Q: The target is an AB hydrolase-1 domain-containing protein from Pseudomonadota.

Target sequence: MNSGPQAYVQAQALFLYPADWIAANSARLADDEAHALAHFPDTENLLRRIHALETFNIEAELARIQTPTLLIANRDDMLVPWQQSRHLAKVLPNARLVLLEYGGHASSISDPLPFQRALLDFLSAQT

Starting binder: DDDDRRWYSVVVVVVLKDPDDPDDDKPVLAGYFPLPADEDQKETAEEIISKLEEYAKKYGDDDDRKVVVSVSRTDDPDFFFFFV

A model of the two together, with the target as the first chain:
Amino acid sequence: MNSGPQAYVQAQALFLYPADWIAANSARLADDEAHALAHFPDTENLLRRIHALETFNIEAELARIQTPTLLIANRDDMLVPWQQSRHLAKVLPNARLVLLEYGGHASSISDPLPFQRALLDFLSAQT
Amino acid sequence: DDDDRRWYSVVVVVVLKDPDDPDDDKPVLAGYFPLPADEDQKETAEEIISKLEEYAKKYGDDDDRKVVVSVSRTDDPDFFFFFV
Repeated sequence: MNSGPQAYVQAQALFLYPADWIAANSARLADDEAHALAHFPDTENLLRRIHALETFNIEAELARIQTPTLLIANRDDMLVPWQQSRHLAKVLPNARLVLLEYGGHASSISDPLPFQRALLDFLSAQT
Repeated sequence: DDDDRRWYSVVVVVVLKDPDDPDDDKPVLAGYFPLPADEDQKETAEEIISKLEEYAKKYGDDDDRKVVVSVSRTDDPDFFFFFV
């Protein structure tokens, strides 16, 4: 059976987390998948609208963004290649790139301490 | 304590303002990340959120752009995974 929502939810873990983290956290992920299946249609619309804002035309506006910007990327990200964040850091006039080695795309969940420290260090310097 | 959902869901959007049409703001960058709201980690998450809101006020009031921070609680952190 291909179940669109179920297959989609199960496949997302493969793109979000490192393989060893998935193996170590399988019971937690099974609970999360069951919950996500119950609410699956509610989450996609917002994220798709955010993705639509990442059109090619946005690059022409990037030079206008003087706001200090933190880019956190993971070298092991299987969903978004970290090189895309490196490119963005070169185009944005006031960007800092922090490249983490572990955690996958969702390192805020799978390896939260380095993610949170990067955020706190950046935000403390700006405020 | 009245909300036992396990995560903060944090969305940050940078919006460019159109000085000729204030109703035509253009979101140009977005970030999303969950932060744990578990008892042992909640203080760190709330510190990050507080500083992020200070950051948004500092850079959203003084420029031709704004920074919007939206925070909610959820048990379903899958909210952020559809960027591709």

A: All structures and binding outcomes here are computational predictions, not measurements.

Q: Weaker or stronger: the binder with V28→Y and L52→I?

A: Predicted weaker, so the starting design remains the baseline. On the binder's second strand, tyrosine 28 keeps valine's contact with target I58 but trades I65 for F56 and E61. Neighboring binder L29 loses target L62 and I65, perhaps displaced by the ring. Position 52 still meets target L123, though either replacement could be responsible.

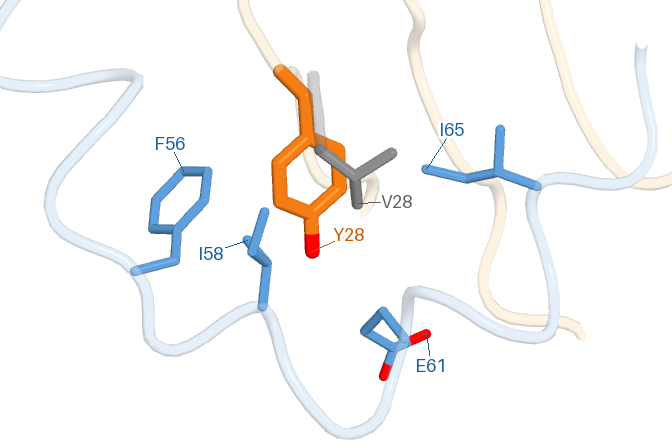
V28→Y, with the old side chain gray, the new one orange, and target F56, I58, E61 and I65 blue. The close-ups each come from a single predicted structure, whose polar contacts are dashed; some don't hold up in repeat predictions, and the text doesn't count them.

Q: Would R65→F and F82→Y make the binder better?

A: Probably not; predicted binding looks unchanged, and neither is kept. On the third strand, phenylalanine 65 settles against target I65 and T67, which arginine only grazes. In the second helix, position 82 leaves target Y8 and just brushes I50. Gain and loss may cancel.

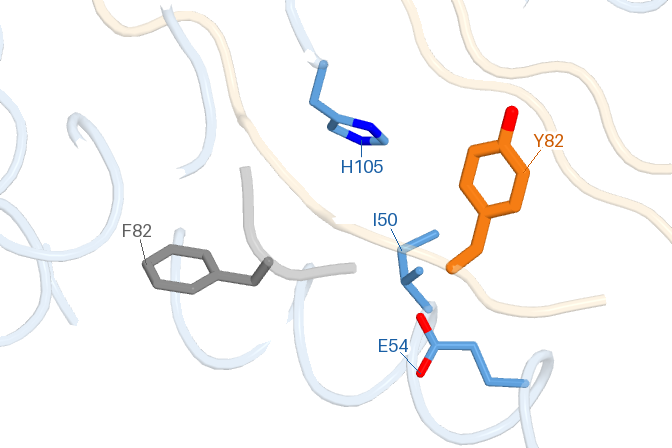
F82→Y near target I50, E54 and H105, with the old binder overlaid on the new pose.

Q: Is K51→F likely to strengthen binding?

A: No, it is predicted to weaken it, so lysine stays. In the binder's first helix, K51 lies against target L120 and L123. Phenylalanine keeps both and adds S124, so the contacts don't explain the decline.

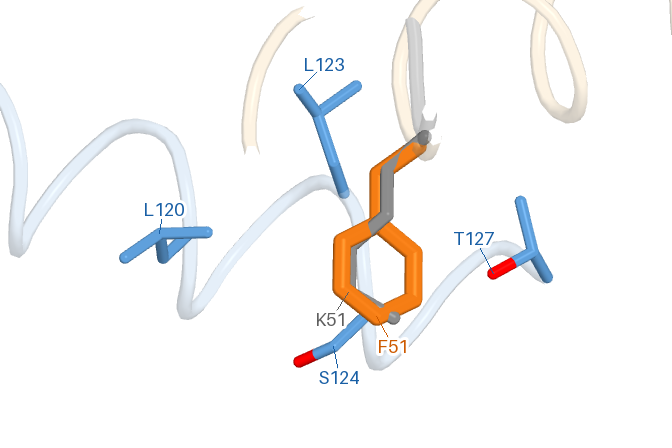
K51→F beside target L120, L123, S124 and T127.

Q: Could E54→A and F82→M give the binder a tighter hold?

A: No, the modelled hold stays similar, and the baseline stands. Shortening first-helix residue 54 nearly removes its contact with target T127, while methionine 82 meets target H105 instead of Y8. Neither original contact seems essential.

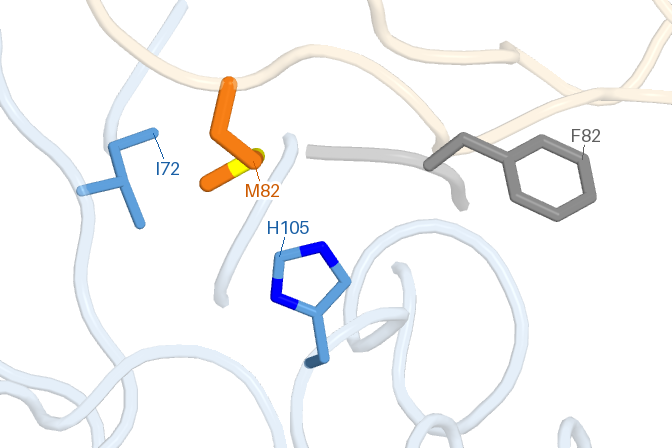
F82→M near target I72 and H105, with the old binder overlaid on the new pose.

Q: Is D78→N a gain-of-affinity replacement?

A: Yes, predicted affinity improves, and this variant becomes the baseline. Aspartate, in the second helix, only skims target Q12 and A36. Asparagine rests against target L16 and Y17 and hydrogen-bonds to Y17. A neutral amide probably suits these partly hydrophobic surroundings better than a charge. Elsewhere, binder R6 gains a salt bridge with target D31.

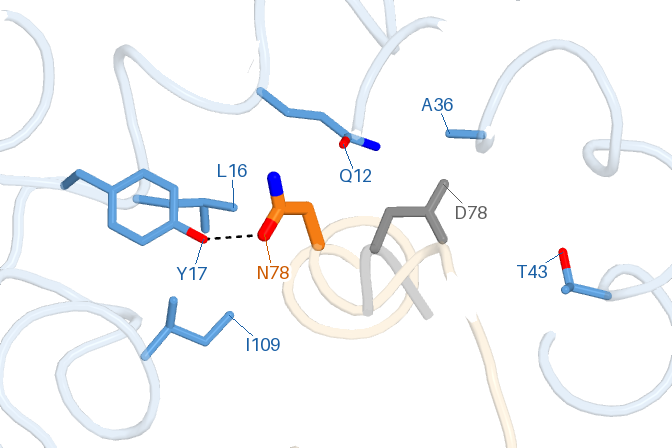
D78→N among target Q12, L16, Y17 and A36.

Q: Weaker or stronger: the binder with L16→M and F79→Y?

A: Weaker in the prediction, so both are dropped. First-strand residue 16 moves from target E61 to R64. Binder F79 nestles against target F40 and L47, whereas tyrosine finds no lasting partner, and the binder shifts. The hydroxyl may suit that nonpolar patch poorly, but its effect isn't isolated.

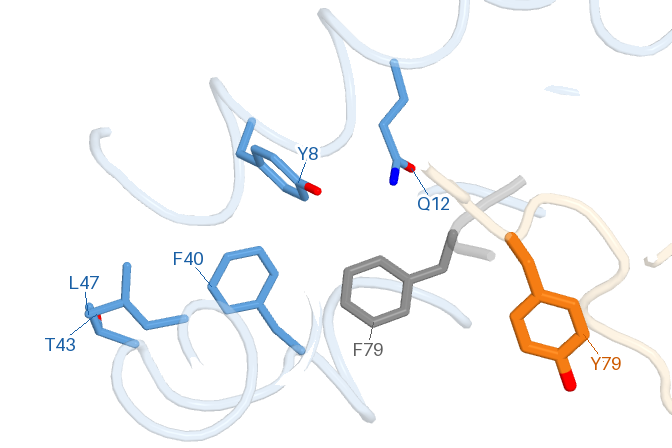
F79→Y with target Y8, Q12, F40, T43 and L47.

Q: Would K26→W and F33→D make the binder better?

A: Probably not; it looks far worse in the model and is discarded. Both lie on the second strand. Tryptophan 26 reaches target F56, where lysine has no consistent contact. Position 33 gives up target F115 and L119 for I109, and the binder repositions. Swapping a ring for a charge at a hydrophobic patch is a plausible cause, although tryptophan could contribute.

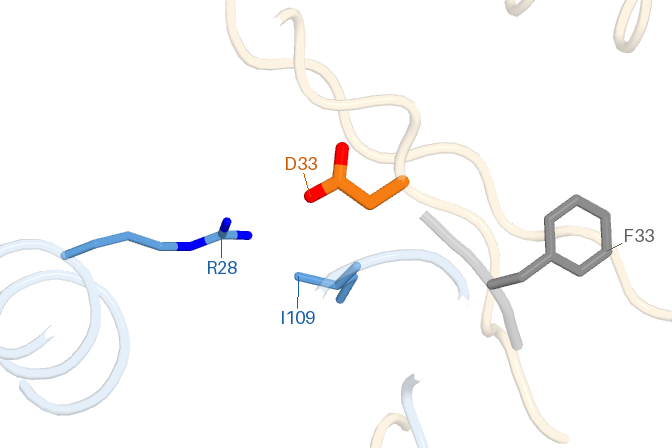
F33→D near target R28 and I109, with the old binder overlaid on the new pose.

Q: Are L35→K and K51→M likely to strengthen binding?

A: No, they are predicted to weaken it greatly, and the baseline stays. Beforehand, second-strand L35 grazes target Q116, and binder K51 meets target L120 and L123. The variant cannot be placed reliably on the target, leaving no new contacts to interpret.

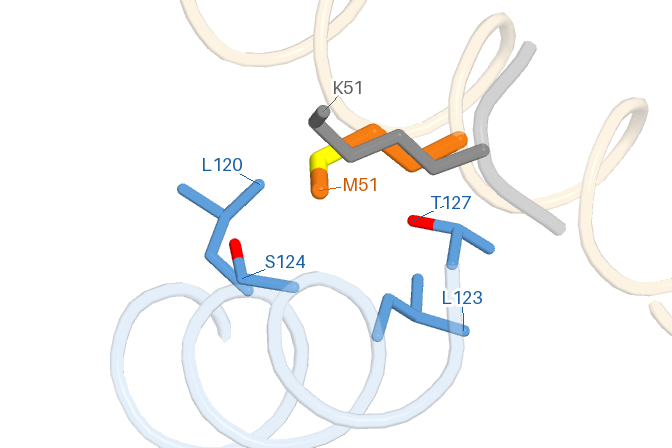
K51→M with target L120, L123, S124 and T127.

Q: Could V11→A and D76→A give a tighter hold?

A: No, the computed hold is much looser, so neither is kept. First-strand residue 11 loses its faint contact with target L46 and I50, while loop residue 76 keeps target A36 and adds H35. The binder moves, and its V14 and L29 both lose target I65. That lost hydrophobic packing may matter more than the local changes.

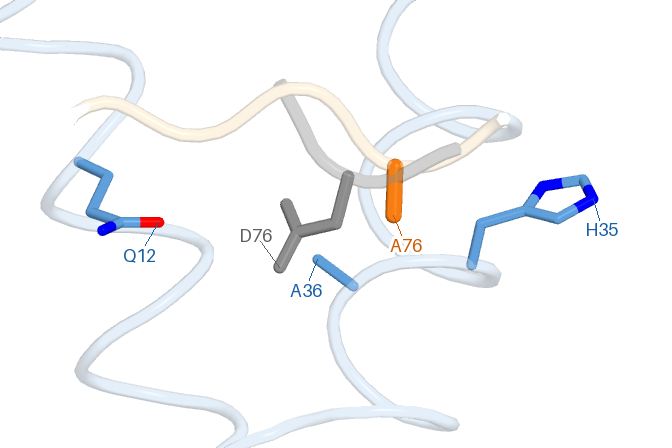
D76→A beside target Q12, H35 and A36.

Q: Are F81→Y and F82→P gain-of-affinity replacements?

A: No, they reduce predicted affinity and are set aside. Tyrosine 81 keeps target L16, H105 and A106 but loses I109. In this baseline, binder F82 sits among target Q12, F15, L16 and L79; proline reaches only Y8. It offers less surface and may disturb the helix, though either replacement could be costly.

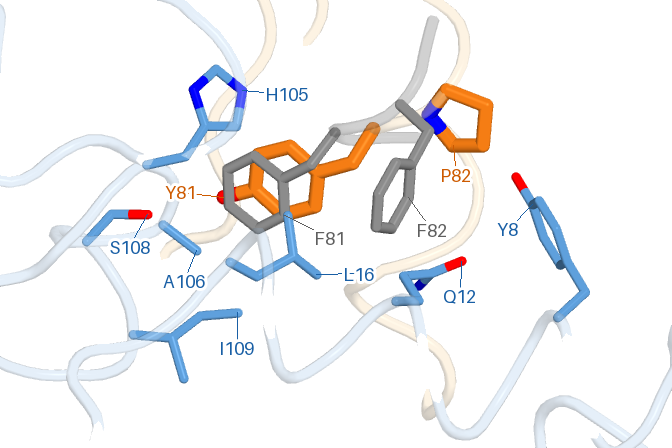
F81→Y and F82→P among target Y8, Q12, L16, H105, A106 and I109.

Q: Weaker or stronger: the binder with D75→L?

A: Predicted weaker, so aspartate stays. This loop residue leans on target H35, whereas leucine makes no stable contact. The binder shifts, separating its D76 from target A36 and its N78 from target L16. Aspartate may help position the loop.

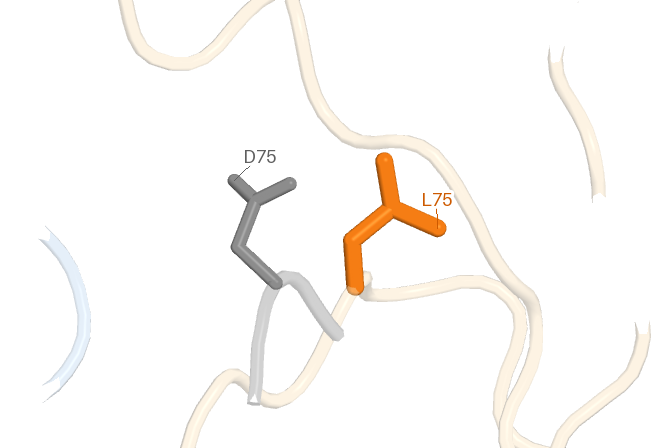
D75→L, with the old binder overlaid on the new pose and no target residue near enough to draw.

Q: Would D75→E make the binder better?

A: Probably not; predicted binding looks far worse, and the baseline holds. Glutamate keeps target H35 and even adds a hydrogen bond to it, but binder R6 loses a salt bridge with target D32, and binder Y55 loses target Q126. The local contacts don't explain so large a drop. Alongside the leucine result, it suggests that both length and polarity matter here.

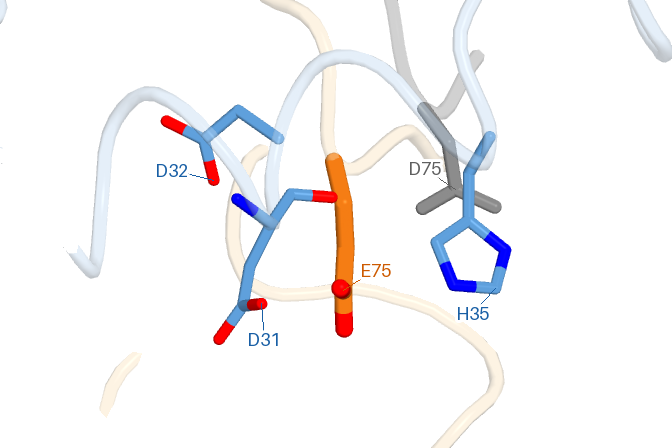
D75→E beside target D31, D32 and H35.

Q: Are L16→I and F82→V likely to strengthen binding?

A: No, they are expected to weaken it, and neither carries forward. Isoleucine 16 only brushes target E61, which leucine rests against. Valine 82 loses the target Q12, F15, L16 and L79 patch, and binder N78 loses its hydrogen bond to target Y17. Valine may be too small, though the pair shares the result.

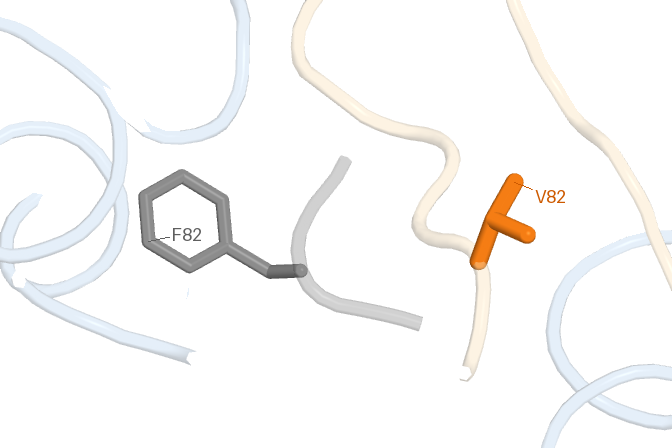
F82→V, with the old binder overlaid on the new pose and no target residue near enough to draw.

Q: Could L35→W give a tighter hold?

A: No, a far looser hold is predicted, so leucine stays. Where leucine hardly reaches target Q116, tryptophan presses on S108, F115 and Q116. But the binder shifts, and its D76 and P77 lose target A36 and I109, respectively. The bulky ring seems to gain contacts at the expense of the wider fit.

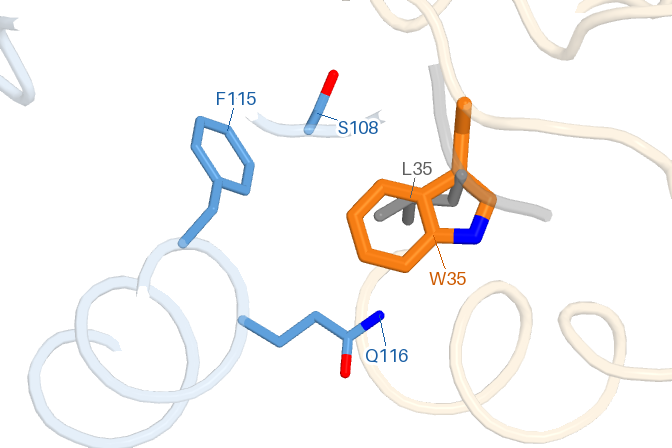
L35→W beside target S108, F115 and Q116.

Q: Is R65→N a gain-of-affinity replacement?

A: No, computed affinity is about the same, and it isn't adopted. Asparagine hydrogen-bonds to target T67, as arginine does in this baseline, suggesting the charge is dispensable. Binder F80 loses target T43 and L46 without evident cost.

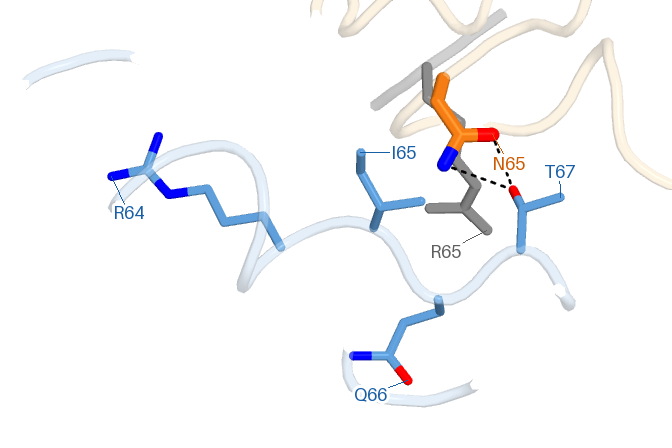
R65→N beside target R64, I65, Q66 and T67.

Q: Weaker or stronger: the binder with R65→Y and F80→D?

A: Predicted stronger, and both join the baseline. In place of arginine's hydrogen bond to target T67, tyrosine bonds to that residue's backbone and lies against target R64, I65 and T67. Binder D64 gains a salt bridge with target R64. Aspartate 80 gives up phenylalanine's contacts with target T43, L46 and L47. Tyrosine's mix of packing and hydrogen bonding may outweigh that loss, but neither replacement is tested alone.

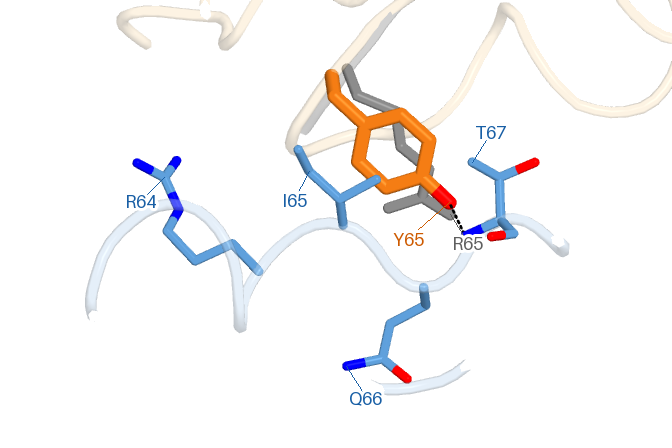
R65→Y beside target R64, I65, Q66 and T67.

Q: Which design comes out best overall?

A: The one carrying R65→Y, D78→N and F80→D, which has a confidently modelled interface and is predicted to bind better than the start.

Final binder: DDDDRRWYSVVVVVVLKDPDDPDDDKPVLAGYFPLPADEDQKETAEEIISKLEEYAKKYGDDDDYKVVVSVSRTDDPNFDFFFV

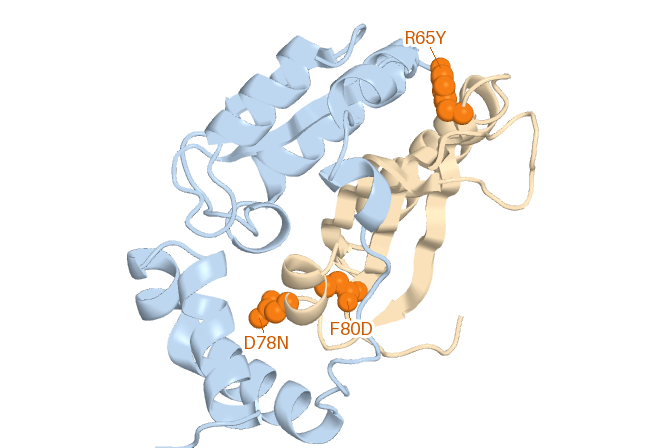
The final complex, with the target pale blue, the binder pale orange, and side chains that differ from the start as orange spheres.

Q: What does this target want from a binder?

A: The predictions favor broad hydrophobic packing: binder V28 and L29 around target I58, L62 and I65; binder F33 on target F115 and L119; binder I48, K51, L52 and Y55 along the target helix bearing L120 and L123; and binder F81 and F82 around target L16. Support for most of these comes from contacts or paired replacements.

Among polar groups, they favor a neutral amide at binder position 78 beside target Y17, a short aspartate at 75, and tyrosine at 65 together with aspartate at 80. They disfavor phenylalanine at 51, tryptophan at 35, leucine or glutamate at 75 and, less certainly, a charge at 33 or small side chains at 82. New local contacts appear worthwhile only when the overall fit survives.